# Substitutions in a minibinder against a TsaA-like domain

The starting design was a 64-residue, three-helix minibinder directed at a TsaA-like domain-containing protein.

Target sequence: MLVTFNPIGTVKIEDGWYYIELKEKFFEATLGLDEFSHIQVIWWFNLYDSEESRNYFVMDKPYKKGPEKVGVLASRSPIRPNPIAVTVSRLAAVDKQKHRLELGYIDAEDGTPVLDIKPYHPSEDKVRDVVMPAWCRHWPDCIEANEGFDWSKEFNFPAE

Starting binder: RKYSPEEEWAFAALLFLLRRYAHRGDERGMDEALSLAERVFPDRADEFERIFEENYERLRRRRR

Computed backbone of the complex, before any changes:
Amino acid sequence: MLVTFNPIGTVKIEDGWYYIELKEKFFEATLGLDEFSHIQVIWWFNLYDSEESRNYFVMDKPYKKGPEKVGVLASRSPIRPNPIAVTVSRLAAVDKQKHRLELGYIDAEDGTPVLDIKPYHPSEDKVRDVVMPAWCRHWPDCIEANEGFDWSKEFNFPAE
Amino acid sequence: RKYSPEEEWAFAALLFLLRRYAHRGDERGMDEALSLAERVFPDRADEFERIFEENYERLRRRRR
């Protein structure tokens, strides 16, 4: 069965700020969203979407401290069967004039298609007592903690 | 040339580093990330530099 998605907007990076610019017909759907401090942005890794990449399932030691093999579903790699990303971001403002949501940060290119948005709330999105493998247990325990974390030491690059 | 999925993952990881350093205004980290990108993907160096310039110029003006 084929499924289809209708992007609701695009990522815009402008004048030092990150936005989601929504199509006009969808903007009214954000009513009430400004009461939440954080949102989930579901977006398309369009720049990495190829038939070959969608059929690549097991990574060879992508993390320096990790196992020799990691399945792509046990990672956040854009190289995966359906290259969809989920990003939790601070919602800084809602601009009714330009139909834009201002974000704190999103790791996406200007022009990236946005598929959906959901409010972040702990009843769905927070797990106490999470268990993770020993090799990544030192990773930040919340998005704010990334500020002091050096990710450059975590990835296993070829020819390094 | 055509890159393998492993190479595309590595490319994505380098862009993640670059965007994080740009967001923080960390010029030293950005220079180190660009240098690493040139070593790993010398034939895509211009692409990384264009992305760097677009993101760094936009984010440098940001007031927080």

Every structure and effect described here was computed, and none was confirmed by experiment.

Binder helix 1 made most of the contacts. Its Trp9 lay against target Met59, Pro62, Ser77 and Phe155, while its Ala13, Leu14, Phe16 and Leu17 covered the target's aromatic Trp151, Phe155 and Phe157. Helix 2 also met target Phe157, and helix 3 reached the loop around target Gly16. Each variant was built on the incumbent, the best design so far, and its substitutions were kept only if the prediction improved.

## 1. P5V, F16H, R64K

Binder Pro5 touched target Glu52 and Tyr56, Phe16 met target Trp151 and Phe155, and Arg64 sat near target Arg90. Predicted affinity was flagged as down. Val5 added target Ile79, while His16 left the aromatic pair to hydrogen-bond with target Asp107, probably a poor trade.

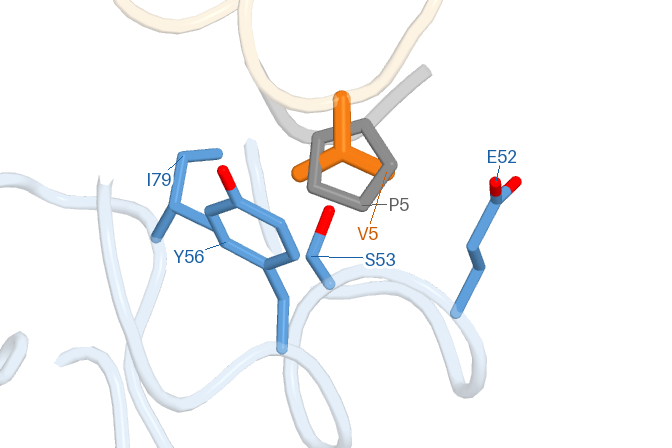
P5V with target Glu52, Tyr56 and Ile79; the old side chain is gray, the new one orange and target residues blue. Throughout, dashed lines are the polar contacts of just the one model drawn; the text goes by what most predictions agree on, which may be fewer bonds.

## 2. E6K, A10E, R64E

Binder Glu6 hydrogen-bonded to target Tyr56 near Asp60, Ala10 touched target Pro158, and Arg64 neighbored target Arg90. Predicted affinity stayed about the same. Two like-charge pairings disappeared and Glu10 reached target Phe157, but losing the hydrogen bond may have offset this.

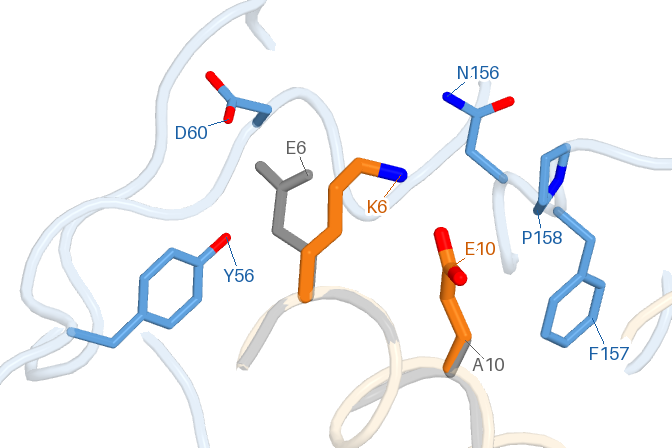
E6K and A10E with target Tyr56, Asp60, Phe157 and Pro158.

## 3. R24Q, L59D

Binder Arg24 hydrogen-bonded to the backbone of target Glu147, and Leu59 rested on target Gly16 and Tyr18. The variant was modelled to grip about as firmly as the incumbent. Gln24 kept little contact, perhaps balanced by a hydrogen bond from Asp59 to target Tyr18.

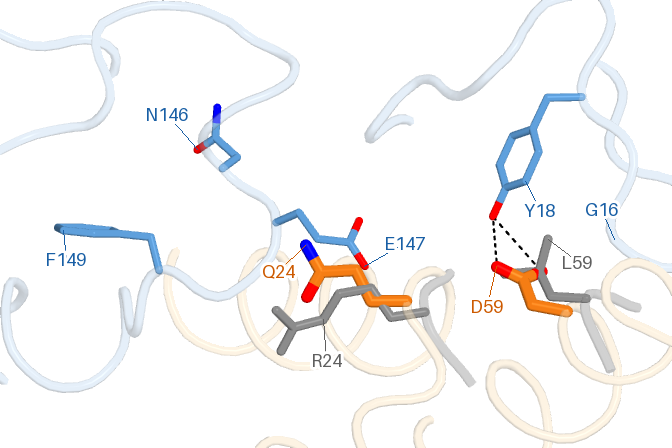
L59D and R24Q with target Gly16, Tyr18 and Glu147.

## 4. L17S, R64I

Binder Leu17 nestled among target Trp151, Ser152, Phe155 and Phe157, while Arg64 lay near target Arg90. The prediction flagged a large drop in affinity. The binder could not be placed reliably. Putting a small, polar serine against the aromatic patch was the likelier cause.

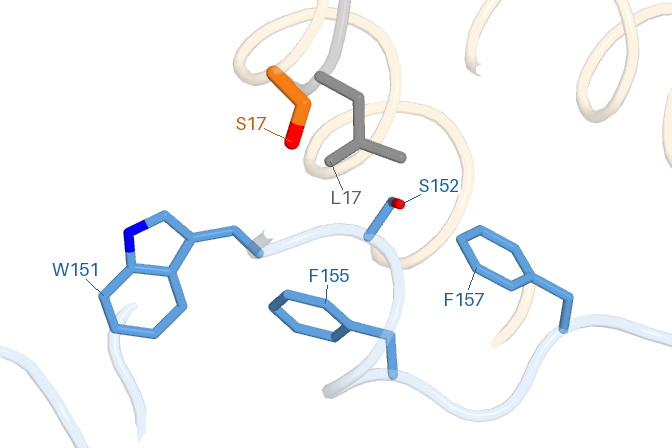
L17S with target Trp151, Ser152, Phe155 and Phe157.

## 5. E8M, R19D, R62N

Binder Glu8 touched target Ile79, Arg19 formed salt bridges with target Asp107 and Glu109, and Arg62 held target Gly16 and Trp17. Predicted affinity went down. Met8 added target Tyr48, but Asn62 lost contact and Asp19 faced target Glu109, probably replacing attraction with repulsion.

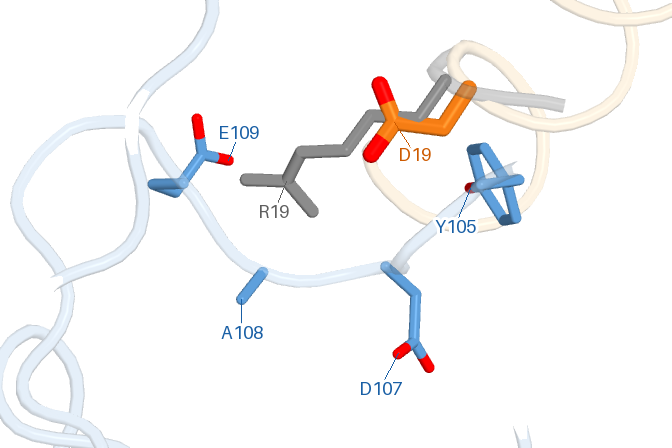
R19D with target Asp107 and Glu109.

## 6. A13K, L14A

Binder Ala13 touched target Phe155 and Phe157, sharing the latter with Leu14. The expected grip roughly matched the incumbent's. Lys13 kept both rings and hydrogen-bonded to the backbone of target Pro62 and Asn156, possibly compensating for the packing that Ala14 gave up.

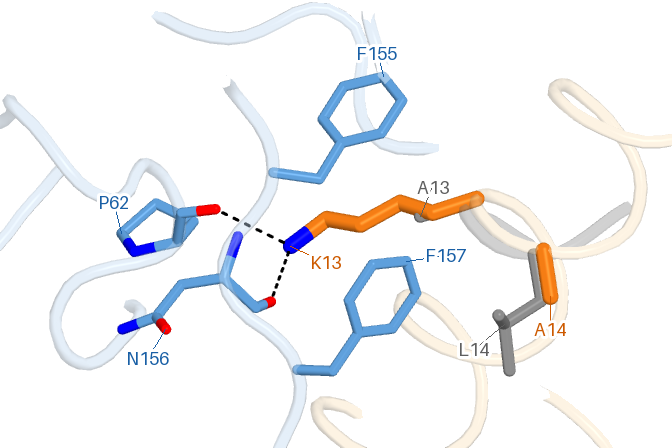
A13K and L14A with target Pro62, Phe155, Asn156 and Phe157.

## 7. Y3F, A10Y, R61A

Binder Tyr3 grazed target Glu52, Ala10 touched target Pro158, and Arg61 formed a salt bridge with target Asp15. Predicted affinity was flagged as up, and this variant became the incumbent.

Tyr10 spread across target Asn156, Phe157 and Pro158 and hydrogen-bonded to the Asn156 backbone. Phe3 and Ala61 made no stable contact. Tyrosine, offering this loop both a broad ring and a hydroxyl, was the likeliest contributor, although it was not tested alone.

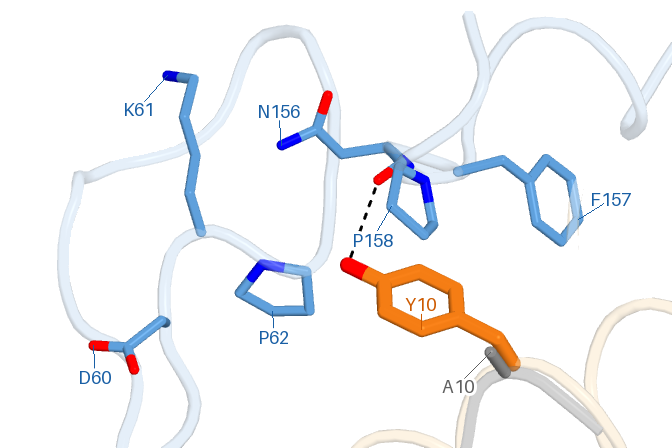
A10Y with target Asn156, Phe157 and Pro158.

## 8. P5W, V40Y

Binder Pro5 lay on target Glu52 and Tyr56, and Val40 on target Phe157 and Pro158. Predicted affinity fell. Trp5 hydrogen-bonded to target Tyr56 and Tyr40 to the backbone of target Pro158, but binder Asp-free packing suffered as Glu8 and Leu36 each lost a contact. The added bulk may have disturbed the fit.

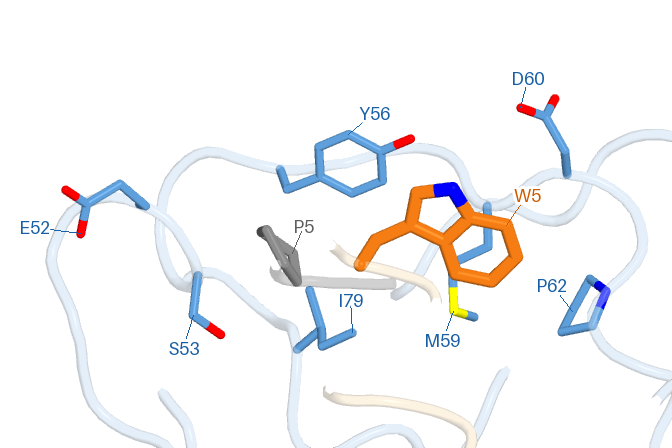
P5W with target Glu52, Tyr56, Met59 and Asp60.

## 9. A13N, R19K

Binder Ala13 sat against target Phe155 and Phe157, and Arg19 paired with target Asp107 and Glu109. The resulting binder was predicted to grip far less firmly. Both new residues kept those partners, but Tyr10 lost target Asn156 and Leu17 lost target Phe155. Asparagine's amide may have suited the rings less than alanine or the long, flexible lysine tried earlier, though R19K could also have contributed.

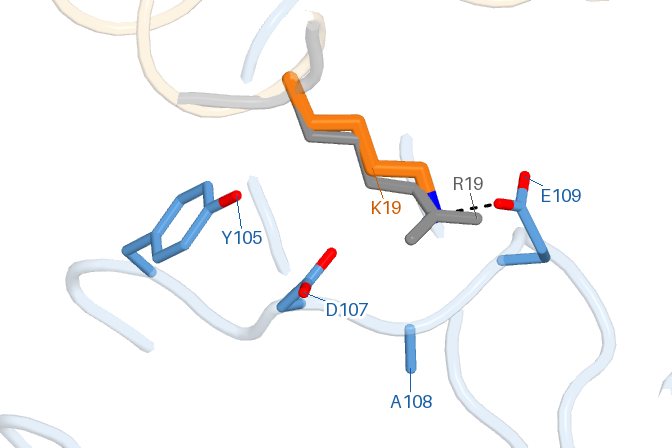
R19K with target Asp107 and Glu109.

## 10. Y10V, F16H, R62G

Binder Tyr10 covered target Asn156 through Pro158, Phe16 met target Asp107, Trp151 and Phe155, and Arg62 touched target Gly16 and Trp17. Computed affinity was flagged as sharply down. Val10 lost target Asn156, His16 again abandoned the aromatic pair, and Gly62 made only a backbone hydrogen bond to target Asp15. These packing losses probably compounded.

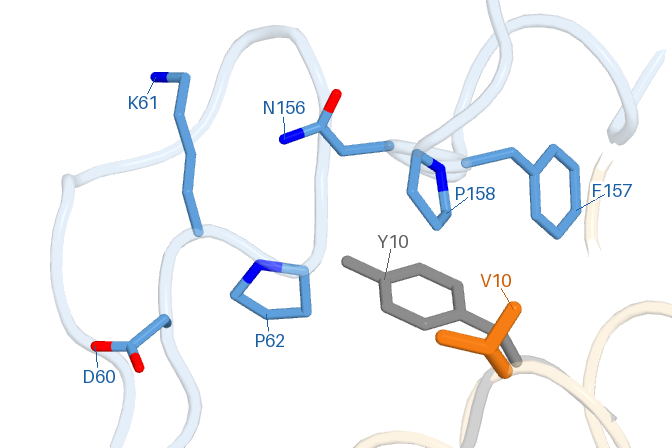
Y10V with target Asn156, Phe157 and Pro158.

## 11. F16D, V40L

Binder Phe16 contacted target Asp107, Trp151 and Phe155, and Val40 met target Phe157 and Pro158. Predicted affinity went down. Leu40 kept only target Phe157. Asp16 lost the rings and sat beside target Asp107, whose salt bridge with binder Arg19 disappeared, suggesting both a packing and a charge penalty.

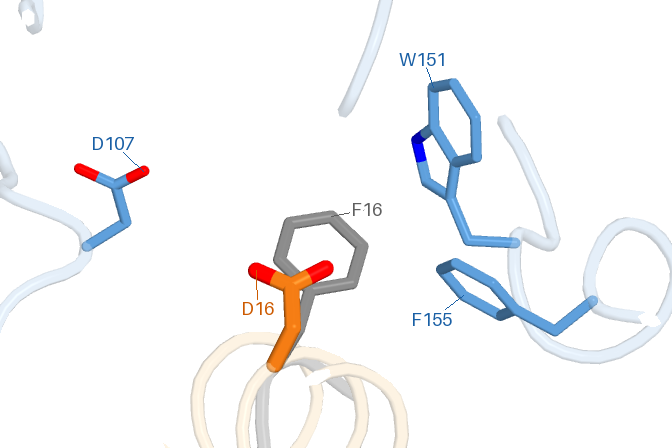
F16D with target Asp107, Trp151 and Phe155.

## 12. K2Y, R39M

Binder Lys2 formed a salt bridge with target Glu52, and Arg39 brushed target Ala159 and Glu160. The modelled grip was weaker than the incumbent's. Tyr2 hydrogen-bonded to target Glu52, and Met39 had no lasting contact. Removing positive charges near target acids plausibly explained the decline.

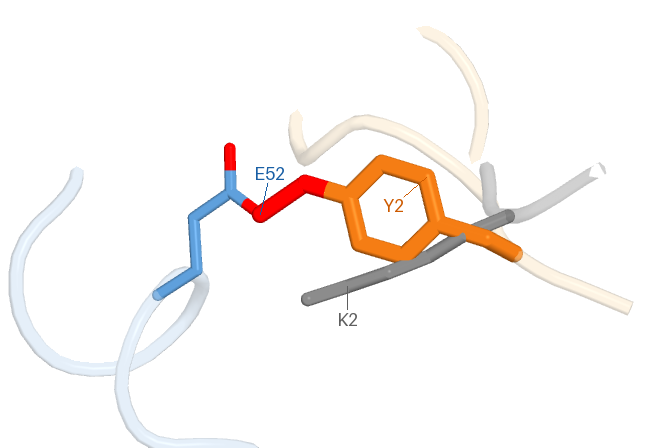
K2Y with target Glu52.

## 13. E8D, E54R

Binder Glu8 touched target Tyr48 and Ile79, while Glu54, on helix 3, had no regular partner. Predicted affinity was flagged as up, making this the incumbent.

Asp8 kept the same contacts, and Arg54 formed a salt bridge with target Glu109. Reversing the charge near this acidic loop probably helped, though the two substitutions were not separated.

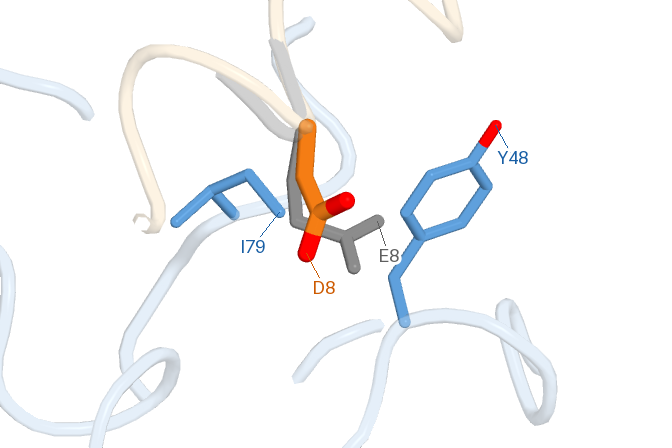
E8D with target Tyr48 and Ile79.

## 14. E6M, V40A

Binder Glu6 sat near the like-charged target Asp60, and Val40 touched target Pro158. Predicted affinity was essentially unchanged. Met6 settled on target Tyr56 and Met59, and binder Phe41 took over the proline contact, perhaps covering for the smaller Ala40.

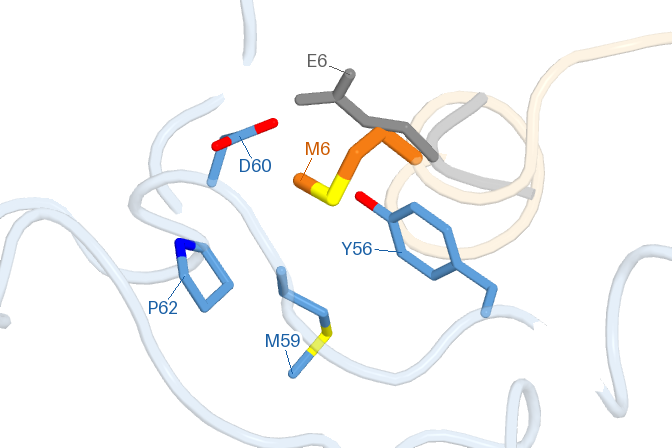
E6M with target Tyr56, Met59 and Asp60.

## 15. L15A, V40A

Binder Leu15 grazed target Tyr48 and Asp107, and Val40 rested on target Pro158. This pair yielded a binder expected to grip less firmly. Both alanines made only marginal contact, and binder Arg19 lost its packing against target Glu109. Since V40A had been tolerated alongside E6M, Leu15 may have supported the interface indirectly.

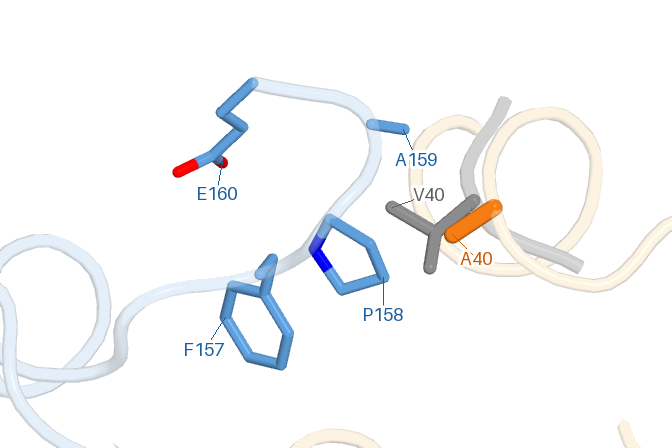
V40A with target Pro158 and Ala159.

## 16. W9F, R58F

Binder Trp9 met target Met59, Pro62, Tyr63, Ser77 and Phe155, and Arg58 lay on target Ile13 and Gly16. The prediction flagged lower affinity. The smaller Phe9 lost target Tyr63, while Phe58 exchanged target Ile13 for Tyr18. Either change could have loosened the fit.

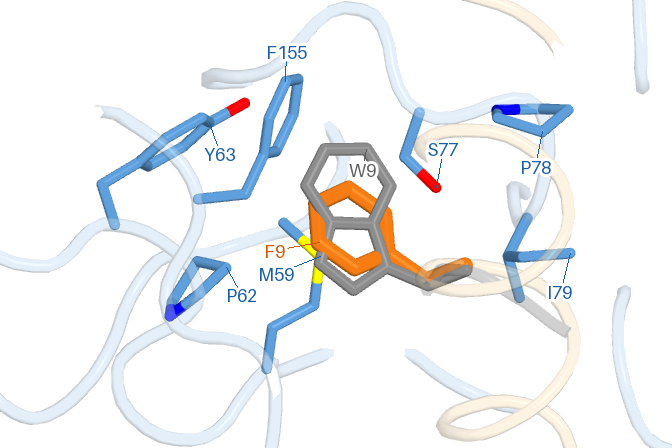
W9F with target Met59, Pro62, Tyr63 and Phe155.

## 17. E6M, R58F

Binder Glu6 neighbored target Asp60, and Arg58 touched target Ile13 and Gly16. Predicted affinity went down. Met6 again reached target Tyr56 and Met59, whereas Phe58 only skimmed target Asp15 and Gly16. R58F, shared with the previous variant, was the likelier liability.

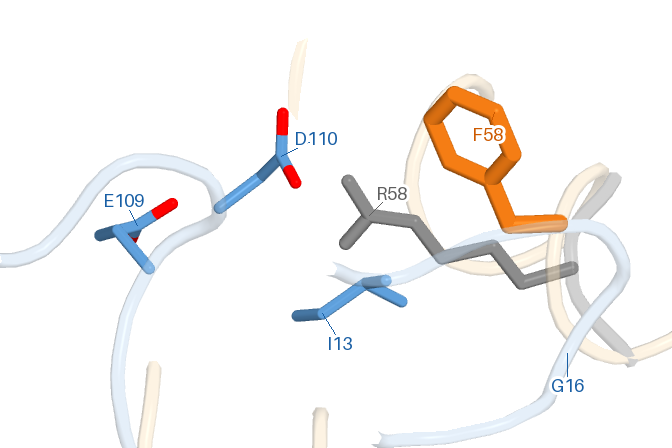
R58F with target Ile13, Gly16, Glu109 and Asp110.

## 18. E6M, R24L, V40A

Binder Glu6 lay near target Asp60, Arg24 touched target Glu147 and hydrogen-bonded to the target Asn146 backbone, and Val40 met target Pro158. The variant was predicted to grip about as firmly as the incumbent. Binder Met6 and Phe41 repeated their contacts from variant 14. Leu24 kept target Glu147, suggesting that the lost hydrogen bond mattered little.

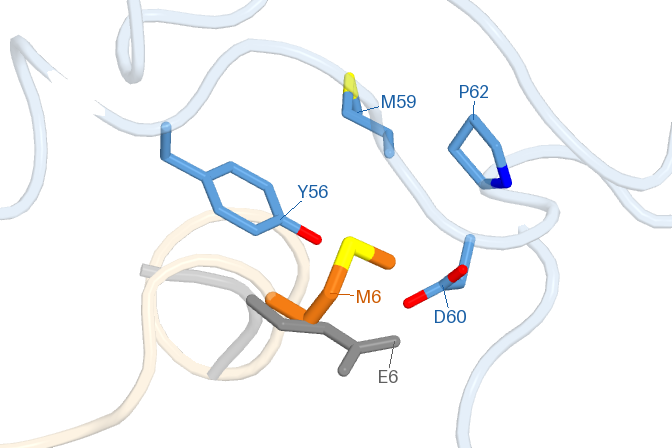
E6M with target Tyr56, Met59 and Asp60.

## The resulting design

Variant 13 was best overall, carrying Y3F, E8D, A10Y, E54R and R61A. Its interface was modelled with confidence, and its predicted affinity was far above that of the start.

Final binder: RKFSPEEDWYFAALLFLLRRYAHRGDERGMDEALSLAERVFPDRADEFERIFERNYERLRARRR

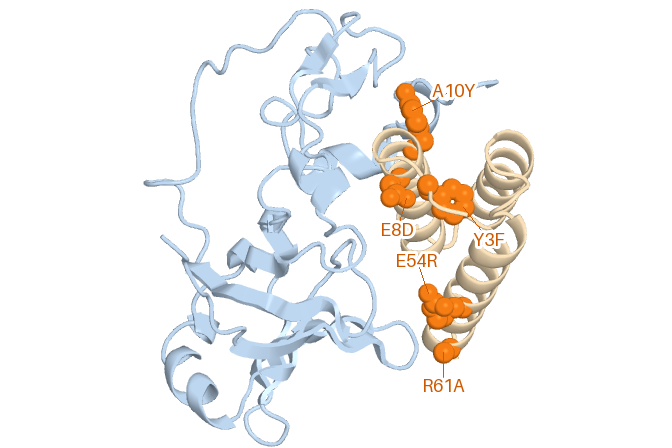
The final complex, with the target pale blue, the binder pale orange and substituted side chains as orange spheres.

## What this target wants

The predictions favored a hydrophobic face on binder helix 1, with Phe16 and Leu17 against the target's aromatic patch and the large ring of Trp9 reaching target Tyr63. They also favored Tyr10 along the target loop from Asn156 to Pro158. Around this core they preferred positive side chains: Lys2 at target Glu52, Arg19 at target Asp107 and Glu109, and Arg54 at target Glu109. Binder positions 6 and 24 appeared tolerant.

The predictions disfavored variants with polar residues at binder positions 16 or 17, an acid at 19, Asn13 combined with Lys19, or large aromatics at both 5 and 40. Variants that shrank binder Trp9 or Leu15, or replaced Arg58 with phenylalanine, also fared worse. Because every variant combined substitutions, each single-position preference remained an inference.